Researcher: The surface our nanobody covers on this minor tail protein is a set of strands and adjoining loops, part hydrophobic and part polar.

The target sequence is: MPFTNASREAGALAIAALGNFISLHTGDPGTTGANEATGGAPAYARKQTTWAGGAADGSVPGSQVTFDVPAGTYTHMGIWSAATGGTFLGGFALSSSTGALPGQQNVSLTPAIAIN

The starting nanobody is: EVQLLESGGGEVQPGGSLRLSCAASGFSISTYSMSWYRQAPGKQREWVSTIGSGGGTNYAESVKGRFTISRDNAKNTLYLQMSSLRAEDTAVYYCATRDITLSVFGPAEIKDYWGQGTLVTVKP

Predicted starting complex, target first:
């Protein structure tokens, strides 16, 4: 492994400094933020987290956010510099998907940034 | 302890109206999406309507324009106002919420909460 935990943590913190708007995705966001949730009533919106430092373990956790999303299966999160538009900063597979949601509902997420 | 208790069901003539209530305890409904589902005899449970934490509402196509979901956060109570009732609306109606917490690391936490149901019968 060429990078230590401390170095990976520093990388994760640098990304955290670029944005704290969290998105939900129905598939892999790739490098562009693809498959982001849309629509719904209430309309889907990105949610702002607060990044916290922690152990130097190569990850930076964020405060829990709560989305209100339409029917669908949500599998990934994304990180953005802004509530709308902005720069896509990266995406992560969630440890488990929501499963198929039959209608509009809340979904909470504890986000994280990890450098491997 | 989380509990959801439905009431207000009964028999009604076609074209009639009923208002269902779901009293919640053990949590505040103001921060959750709250839903009504129904199950007709011999059929699968189906989604009827949801009110999101921000107050937005959504409805199954079969009830749109006839049913109205609402809530009173001070009373911690969810409502379903049903009008223009039809025979196909006959079912046990359930209120429900799902508490889903996802994460990047560690297991997701998924908890489903359901009431016991209240029977609505629309006479032929």
């Amino acid at each position: 492994m060429p990078f230590t935990n401390a170095s990976r943590e520093a990388g994760a913190l640098a990304i955290a400094a670029l944005g704290n708007f969290i998105s939900l995705h129905t598939g892999d966001p790739g490098t562009t933020g693809a498959n982001e949730a849309t629509g719904g009533a209430p309309a889907y919106a990105r949610k702002q987290t607060t990044w916290a430092g922690g152990a130097a373990d190569g990850s930076v956790p964020g405060s829990q956010v709560t989305f209100d999303v339409p029917a669908g299966t949500y599998t990934h999160m994304g990180i953005w510099s802004a509530a709308t538009g902005g720069t896509f900063l990266g995406g992560f597979a969630l440890s488990s998907s929501t499963g198929a949601l039959p209608g509009q509902q809340n979904v909470s997420l504890t986000p994280a940034i990890a450098i491997n | 302890e989380v509990q959801l208790l439905e009431s207000g069901g009964g028999e009604v003539q076609p074209g009639g109206s009923l208002r269902l209530s779901c009293a919640a305890s053990g949590f505040s409904i103001s921060t959750y999406s709250m839903s009504w589902y129904r199950q007709a005899p011999g059929k699968q449970r189906e989604w009827v309507s949801t009110i999101g934490s921000g107050g937005g509402t959504n409805y199954a196509e079969s009830v749109k324009g006839r049913f109205t979901i609402s809530r009173d956060n001070a009373k911690n109570t969810l409502y379903l106002q049903m009008s223009s009732l039809r025979a196909e609306d006959t079912a046990v109606y359930y209120c429900a919420t799902r508490d889903i917490t996802l994460s990047v690391f560690g297991p997701a936490e998924i908890k489903d909460y359901w009431g016991q149901g209240t029977l609505v019968t629309v006479k032929p």

How do they meet?

Modeller: All structures and binding outcomes here are computational estimates, with no measurement behind them. Numbering runs sequentially along each chain, without an antibody scheme. In the binder's CDR3 loop, I100 and L102 pair backbone to backbone with target S108 and T110, while L102, V104 and F105 cover mostly hydrophobic residues. In CDR1, T31 and S33 hydrogen-bond to target N106. Each candidate is compared with the parent sequence, the best design so far.

Researcher: What does G52->E + T101->D do?

Modeller: It ranks far lower. Binder G52, in CDR2, lies beside target D68, and T101 rests on target S108. The candidate has no reliable pose, so repulsion between the new glutamate and D68 is only an inference.

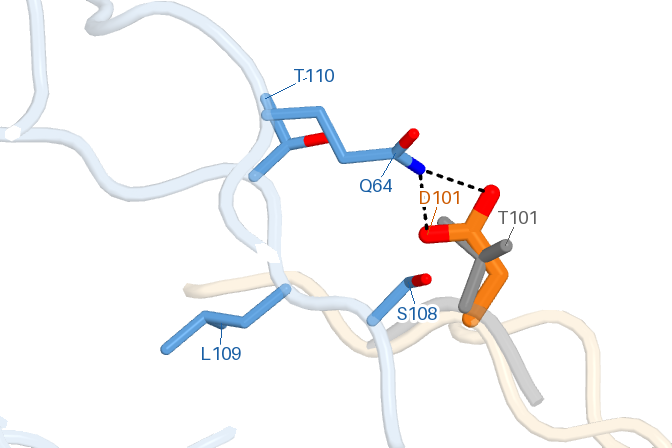
T101->D is shown near target Q64, S108 and T110, with the old side chain gray, the new one orange and target residues blue. In every panel, a dashed line is a polar contact in that particular model; the text counts only contacts that most of the models share.

Researcher: And G56->Y + N58->L, both in CDR2?

Modeller: The pair is predicted to be very damaging. Binder G56 grazes target A41 and P42, and N58 grazes target Q104. Bulky hydrophobic replacements may fit poorly against these loops, though their placement is uncertain.

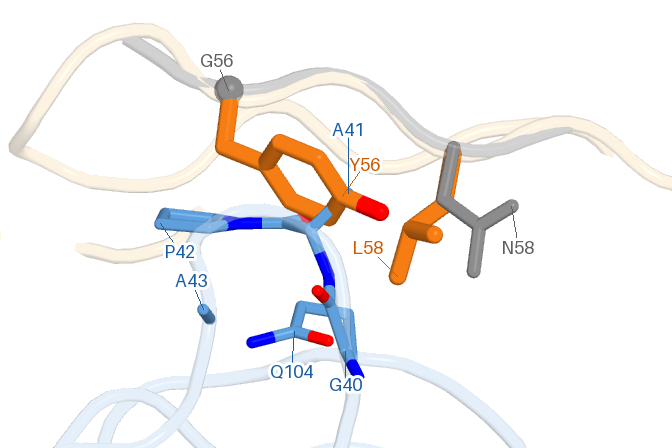
G56->Y + N58->L is laid onto the parent's pose near target A41, P42 and Q104.

Researcher: How does S53->Y + A108->Q fare?

Modeller: It ranks lower. Binder S53 only brushes target D68 and N106, whereas tyrosine lies against target T66 and N106 and bonds to N106 through its backbone. Binder Q108 stays peripheral. Elsewhere, T31 loses its bond to target N106 and V104 leaves target P111, which may outweigh the gains.

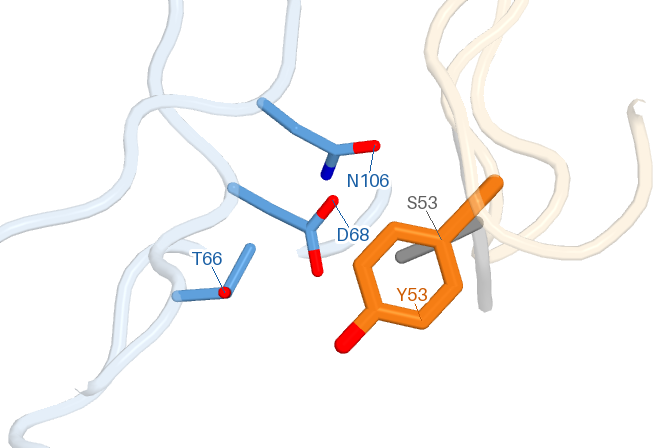
S53->Y is shown with target T66, D68 and N106.

Researcher: What about S33->P + G52->T?

Modeller: That candidate is predicted to bind more weakly. Proline removes the S33 hydroxyl, a plausible cost given the serine's hydrogen bonds to target N106. Threonine adds a side chain near target D68, but there is no dependable pose, and neither edit is isolated.

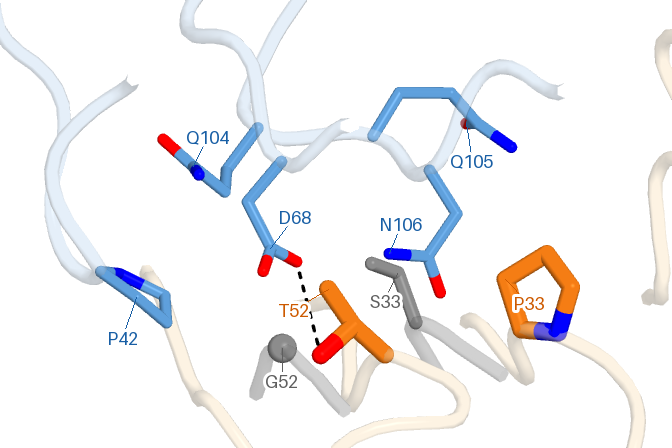
S33->P + G52->T is shown with target D68, Q104, Q105 and N106.

Researcher: What happens with N58->W + F105->S?

Modeller: The edits are predicted to be damaging. Binder F105 covers target A112 and A114, which a small polar serine probably cannot do, and tryptophan adds bulk near target Q104. The new arrangement is unresolved, so either could be responsible.

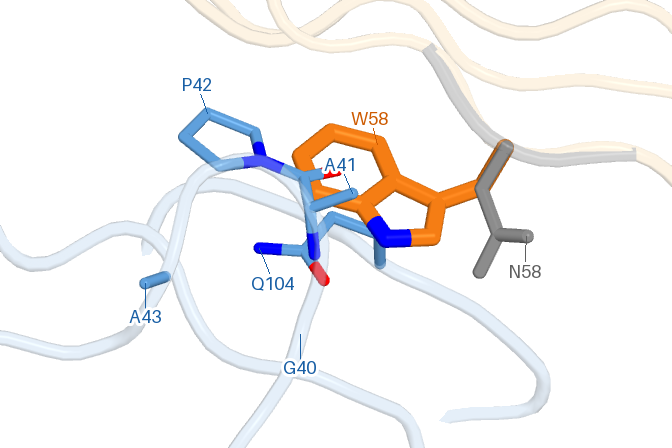
N58->W is laid onto the parent's pose near target A41, P42 and Q104.

Researcher: And S33->K + L102->I?

Modeller: This ranks far lower, with no settled pose. Binder L102 nestles among target L94, T98, V107 and L109, and isoleucine, branching closer to the backbone, may fit differently. Lysine may also be too long to reproduce serine's bonds to target N106.

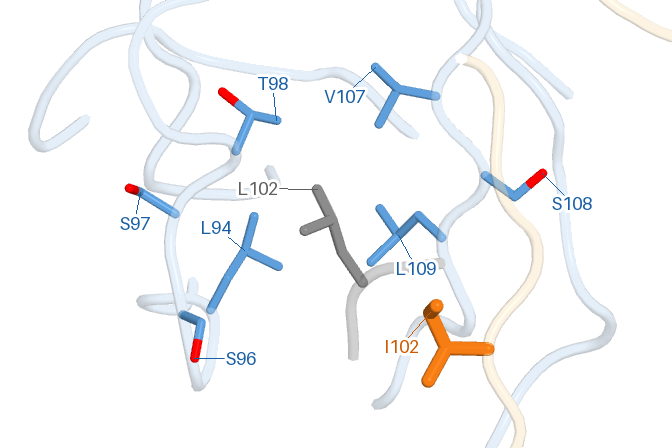
L102->I is laid onto the parent's pose among target L94, T98, V107 and L109.

Researcher: What comes of R98->W + I100->L in CDR3?

Modeller: It is predicted to bind much more weakly. Binder R98 skims target A100, L101 and Q105, while I100 sits on target V107. Isoleucine generally favors strand geometry, so leucine might loosen the backbone pairing, but no trustworthy pose supports an explanation.

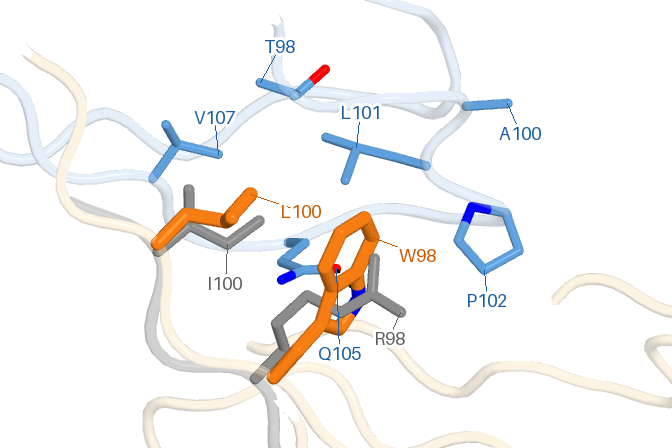
R98->W + I100->L is shown with target A100, L101, Q105 and V107.

Researcher: How about L102->Q + S103->F?

Modeller: The combination is predicted to be highly damaging. Glutamine brings a polar amide to leucine's largely hydrophobic site, a likely penalty. Binder S103 holds target S95 through its backbone, which phenylalanine could in principle preserve, but the candidate cannot be placed reliably.

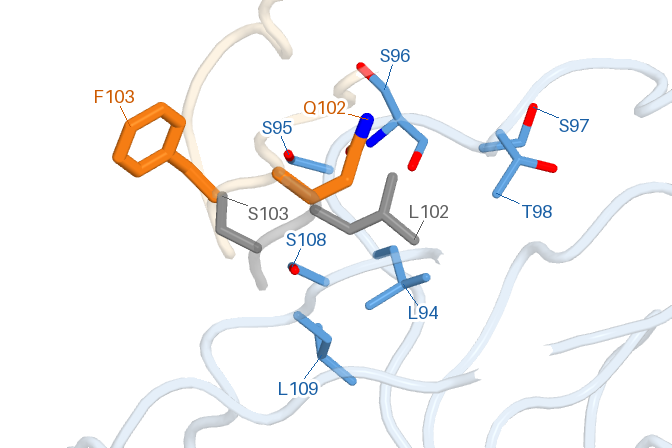
L102->Q + S103->F is laid onto the parent's pose near target L94, S95, T98 and L109.

Researcher: And I100->Y + L102->Q?

Modeller: It ranks far lower, and its pose is uncertain. Tyrosine replaces the isoleucine against target V107 with a large ring. Every candidate replacing binder L102 has fared badly, suggesting that leucine matters, although each carries another edit.

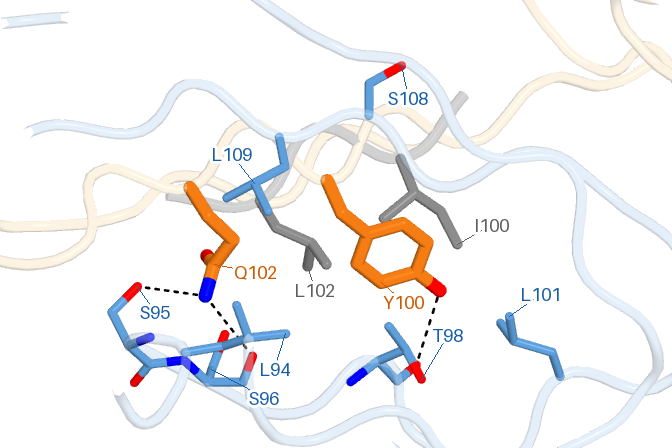
I100->Y + L102->Q is shown with target L94, T98, L101 and L109.

Researcher: What does T31->I + P107->S give?

Modeller: It is predicted to be tolerated, ranking about level. Binder I31 still bonds to target N106 through its backbone and adds packing there, while S107, like the proline, hardly meets target S95. The starting design remains the parent sequence.

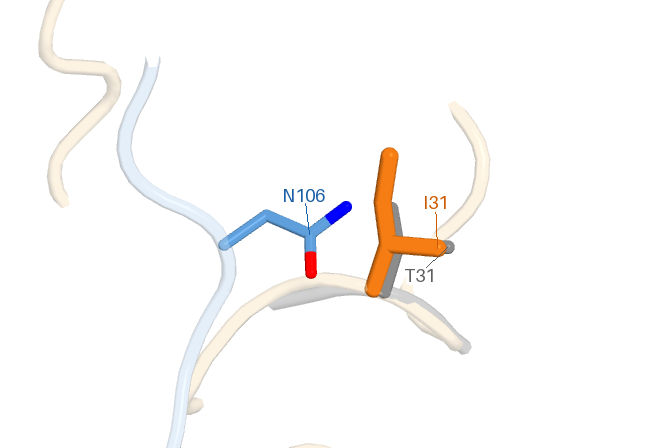
T31->I is shown beside target N106, with the old binder laid onto the new pose.

Researcher: What about S103->F + A108->S?

Modeller: This ranks higher and becomes the parent sequence. Binder F103 keeps the backbone bonds to target S95 and now leans on target T110. Binder S108 hydrogen-bonds to target S95, which alanine only brushed. Binder S33 and T50 also gain contact with target G103 and P102, respectively. Either edit could help, and the result suggests that L102->Q was the trouble in the earlier pairing with S103->F.

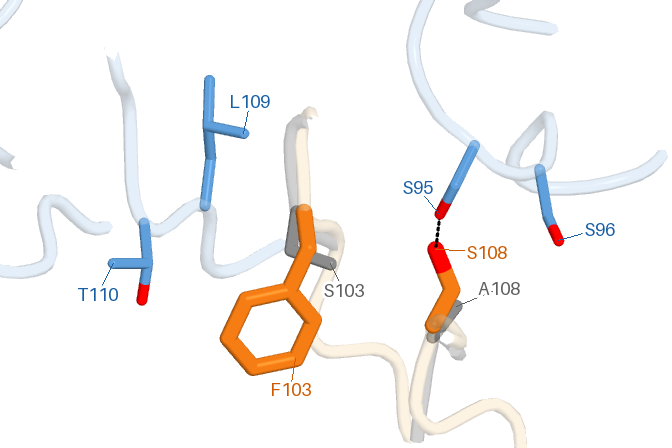
S103->F + A108->S is shown with target S95, S96, L109 and T110.

Researcher: How does G52->T + N58->S fare?

Modeller: It is predicted to bind much more tightly, and both edits join the parent sequence. Binder G52 and N58 made only glancing contact. Now T52 hydrogen-bonds to target D68 and fits against D68, Q104 and Q105, while S58 meets target G103 and Q104 and bonds to the Q104 backbone. Binder S33 gains bonds to target N106, although T31's bond and the recent S33 and T50 packing disappear. Small hydroxyl side chains seem to suit this polar patch, which points to proline as the likelier problem in S33->P + G52->T.

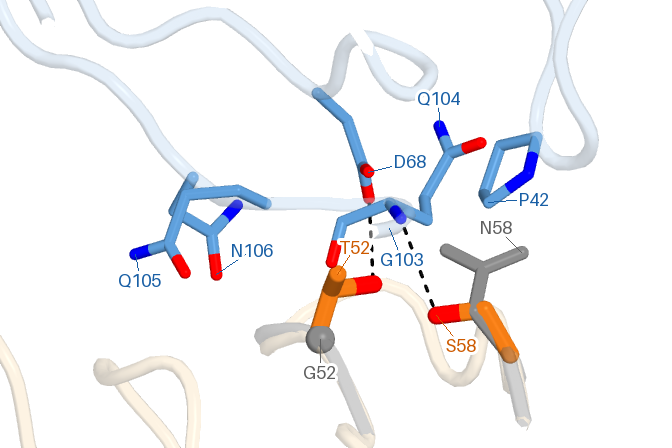
G52->T + N58->S is shown with target D68, G103, Q104 and Q105, with the old binder laid onto the new pose.

Researcher: And Y32->F + S33->E in CDR1?

Modeller: That ranks far lower. Binder F32 loses tyrosine's faint contact with target N106. E33 lies against target Q105 and N106 but, of serine's hydrogen bonds, retains only that to the N106 backbone. Binder W47 loses target G103, and R98 and I100 lose target Q105, suggesting that the longer, charged side chain unsettles the patch.

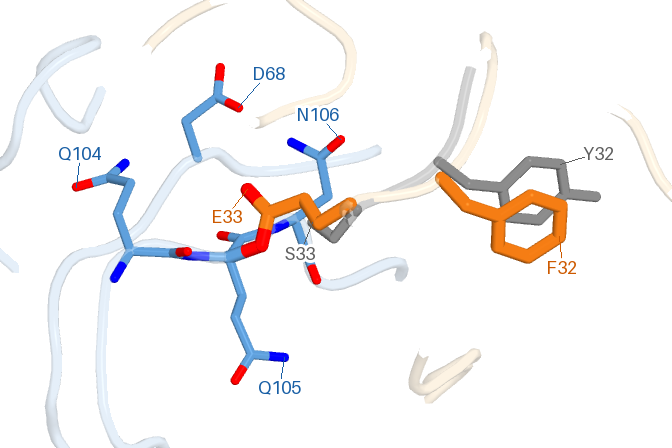
Y32->F + S33->E is shown with target D68, Q104, Q105 and N106.

Researcher: What happens with G56->M + T57->E?

Modeller: The pair is predicted to be severely damaging. Methionine presses on target A41 and P42, which glycine only grazed, while E57 loses threonine's slight contact with A41. Binder T52 lets go of target D68, and S58 of target G103, so the new packing apparently comes at the expense of more useful contacts.

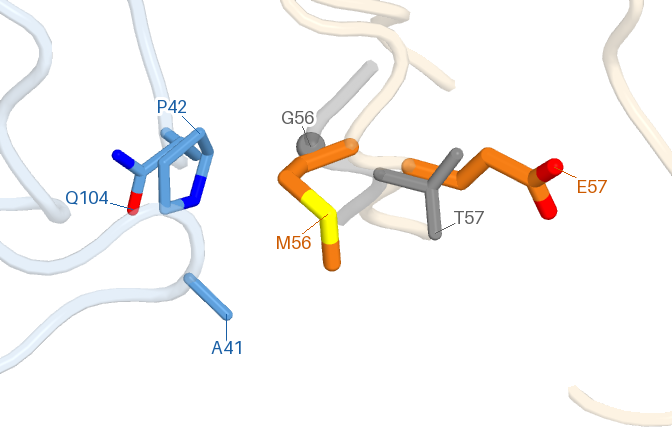
G56->M + T57->E is shown with target A41, P42 and Q104.

Researcher: How about Y32->R + G56->S?

Modeller: It is predicted to bind far more weakly. The local contacts do not explain this, since both positions remain marginal. However, binder T52 loses target D68 and Q105. Every candidate replacing G56 ranks far lower, so glycine may permit a loop shape that CDR2 needs.

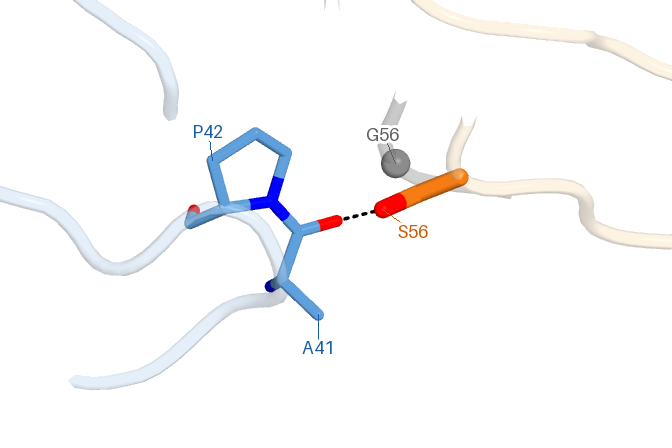
G56->S is shown with target A41 and P42.

Researcher: And R98->N + V104->I?

Modeller: It ranks lower. Binder N98 keeps arginine's backbone bond to target Q105. I104 retains valine's contacts with target M77 and F92 but loses P111 and A112, and binder F105 also loses A112. The extra carbon may displace the loop tip.

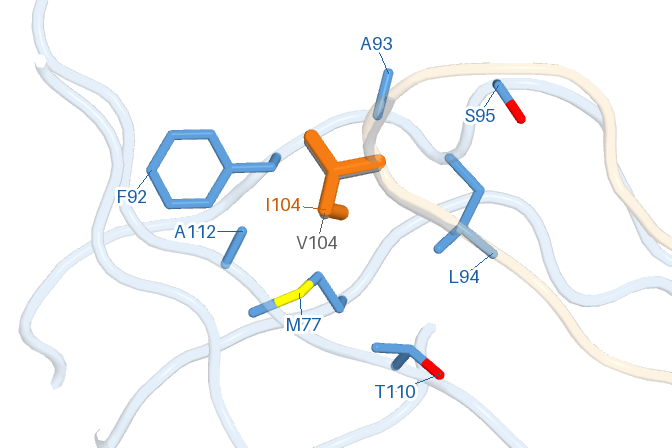
V104->I is shown with target M77, F92 and A112.

Researcher: Which design is best overall?

Modeller: The one carrying G52->T + N58->S + S103->F + A108->S. It ranks far higher than the start and has a confidently predicted interface.

Its sequence is: EVQLLESGGGEVQPGGSLRLSCAASGFSISTYSMSWYRQAPGKQREWVSTITSGGGTSYAESVKGRFTISRDNAKNTLYLQMSSLRAEDTAVYYCATRDITLFVFGPSEIKDYWGQGTLVTVKP

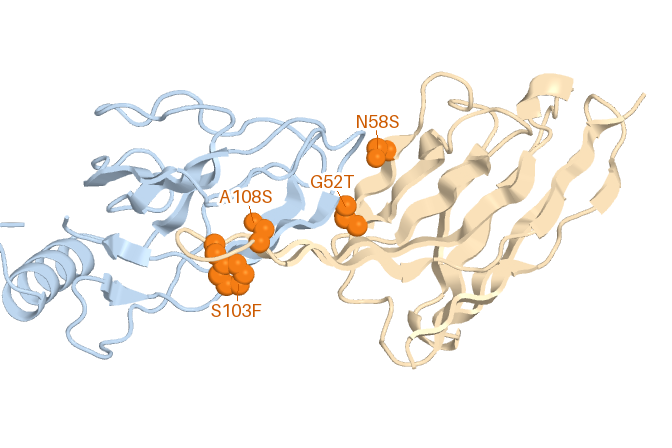
The whole final complex is shown with the target pale blue, the binder pale orange and side chains that differ from the start as orange spheres.

Researcher: What does this target want from a binder?

Modeller: The predictions favor a CDR3 that pairs its backbone with target S108 and T110 and presents well-fitting hydrophobic side chains. Binder L102 sits among target L94, T98, V107 and L109, F103 on target T110, V104 on target M77 and F92, and F105 over target A112 and A114. Binder S108 adds a hydrogen bond, to target S96 in the final model.

Around target D68 and G103 to N106, they favor small hydrogen-bonding residues: binder S33, T52, S53 and S58, supported by framework W47 and the R98 backbone. Because the edits come in pairs, individual effects remain inferences. Still, the predictions favor keeping binder G56 and L102, and avoiding proline at 33, charge at 33 or 52, bulky side chains at 53 or 58, and reshaping the hydrophobic tip at 104 and 105.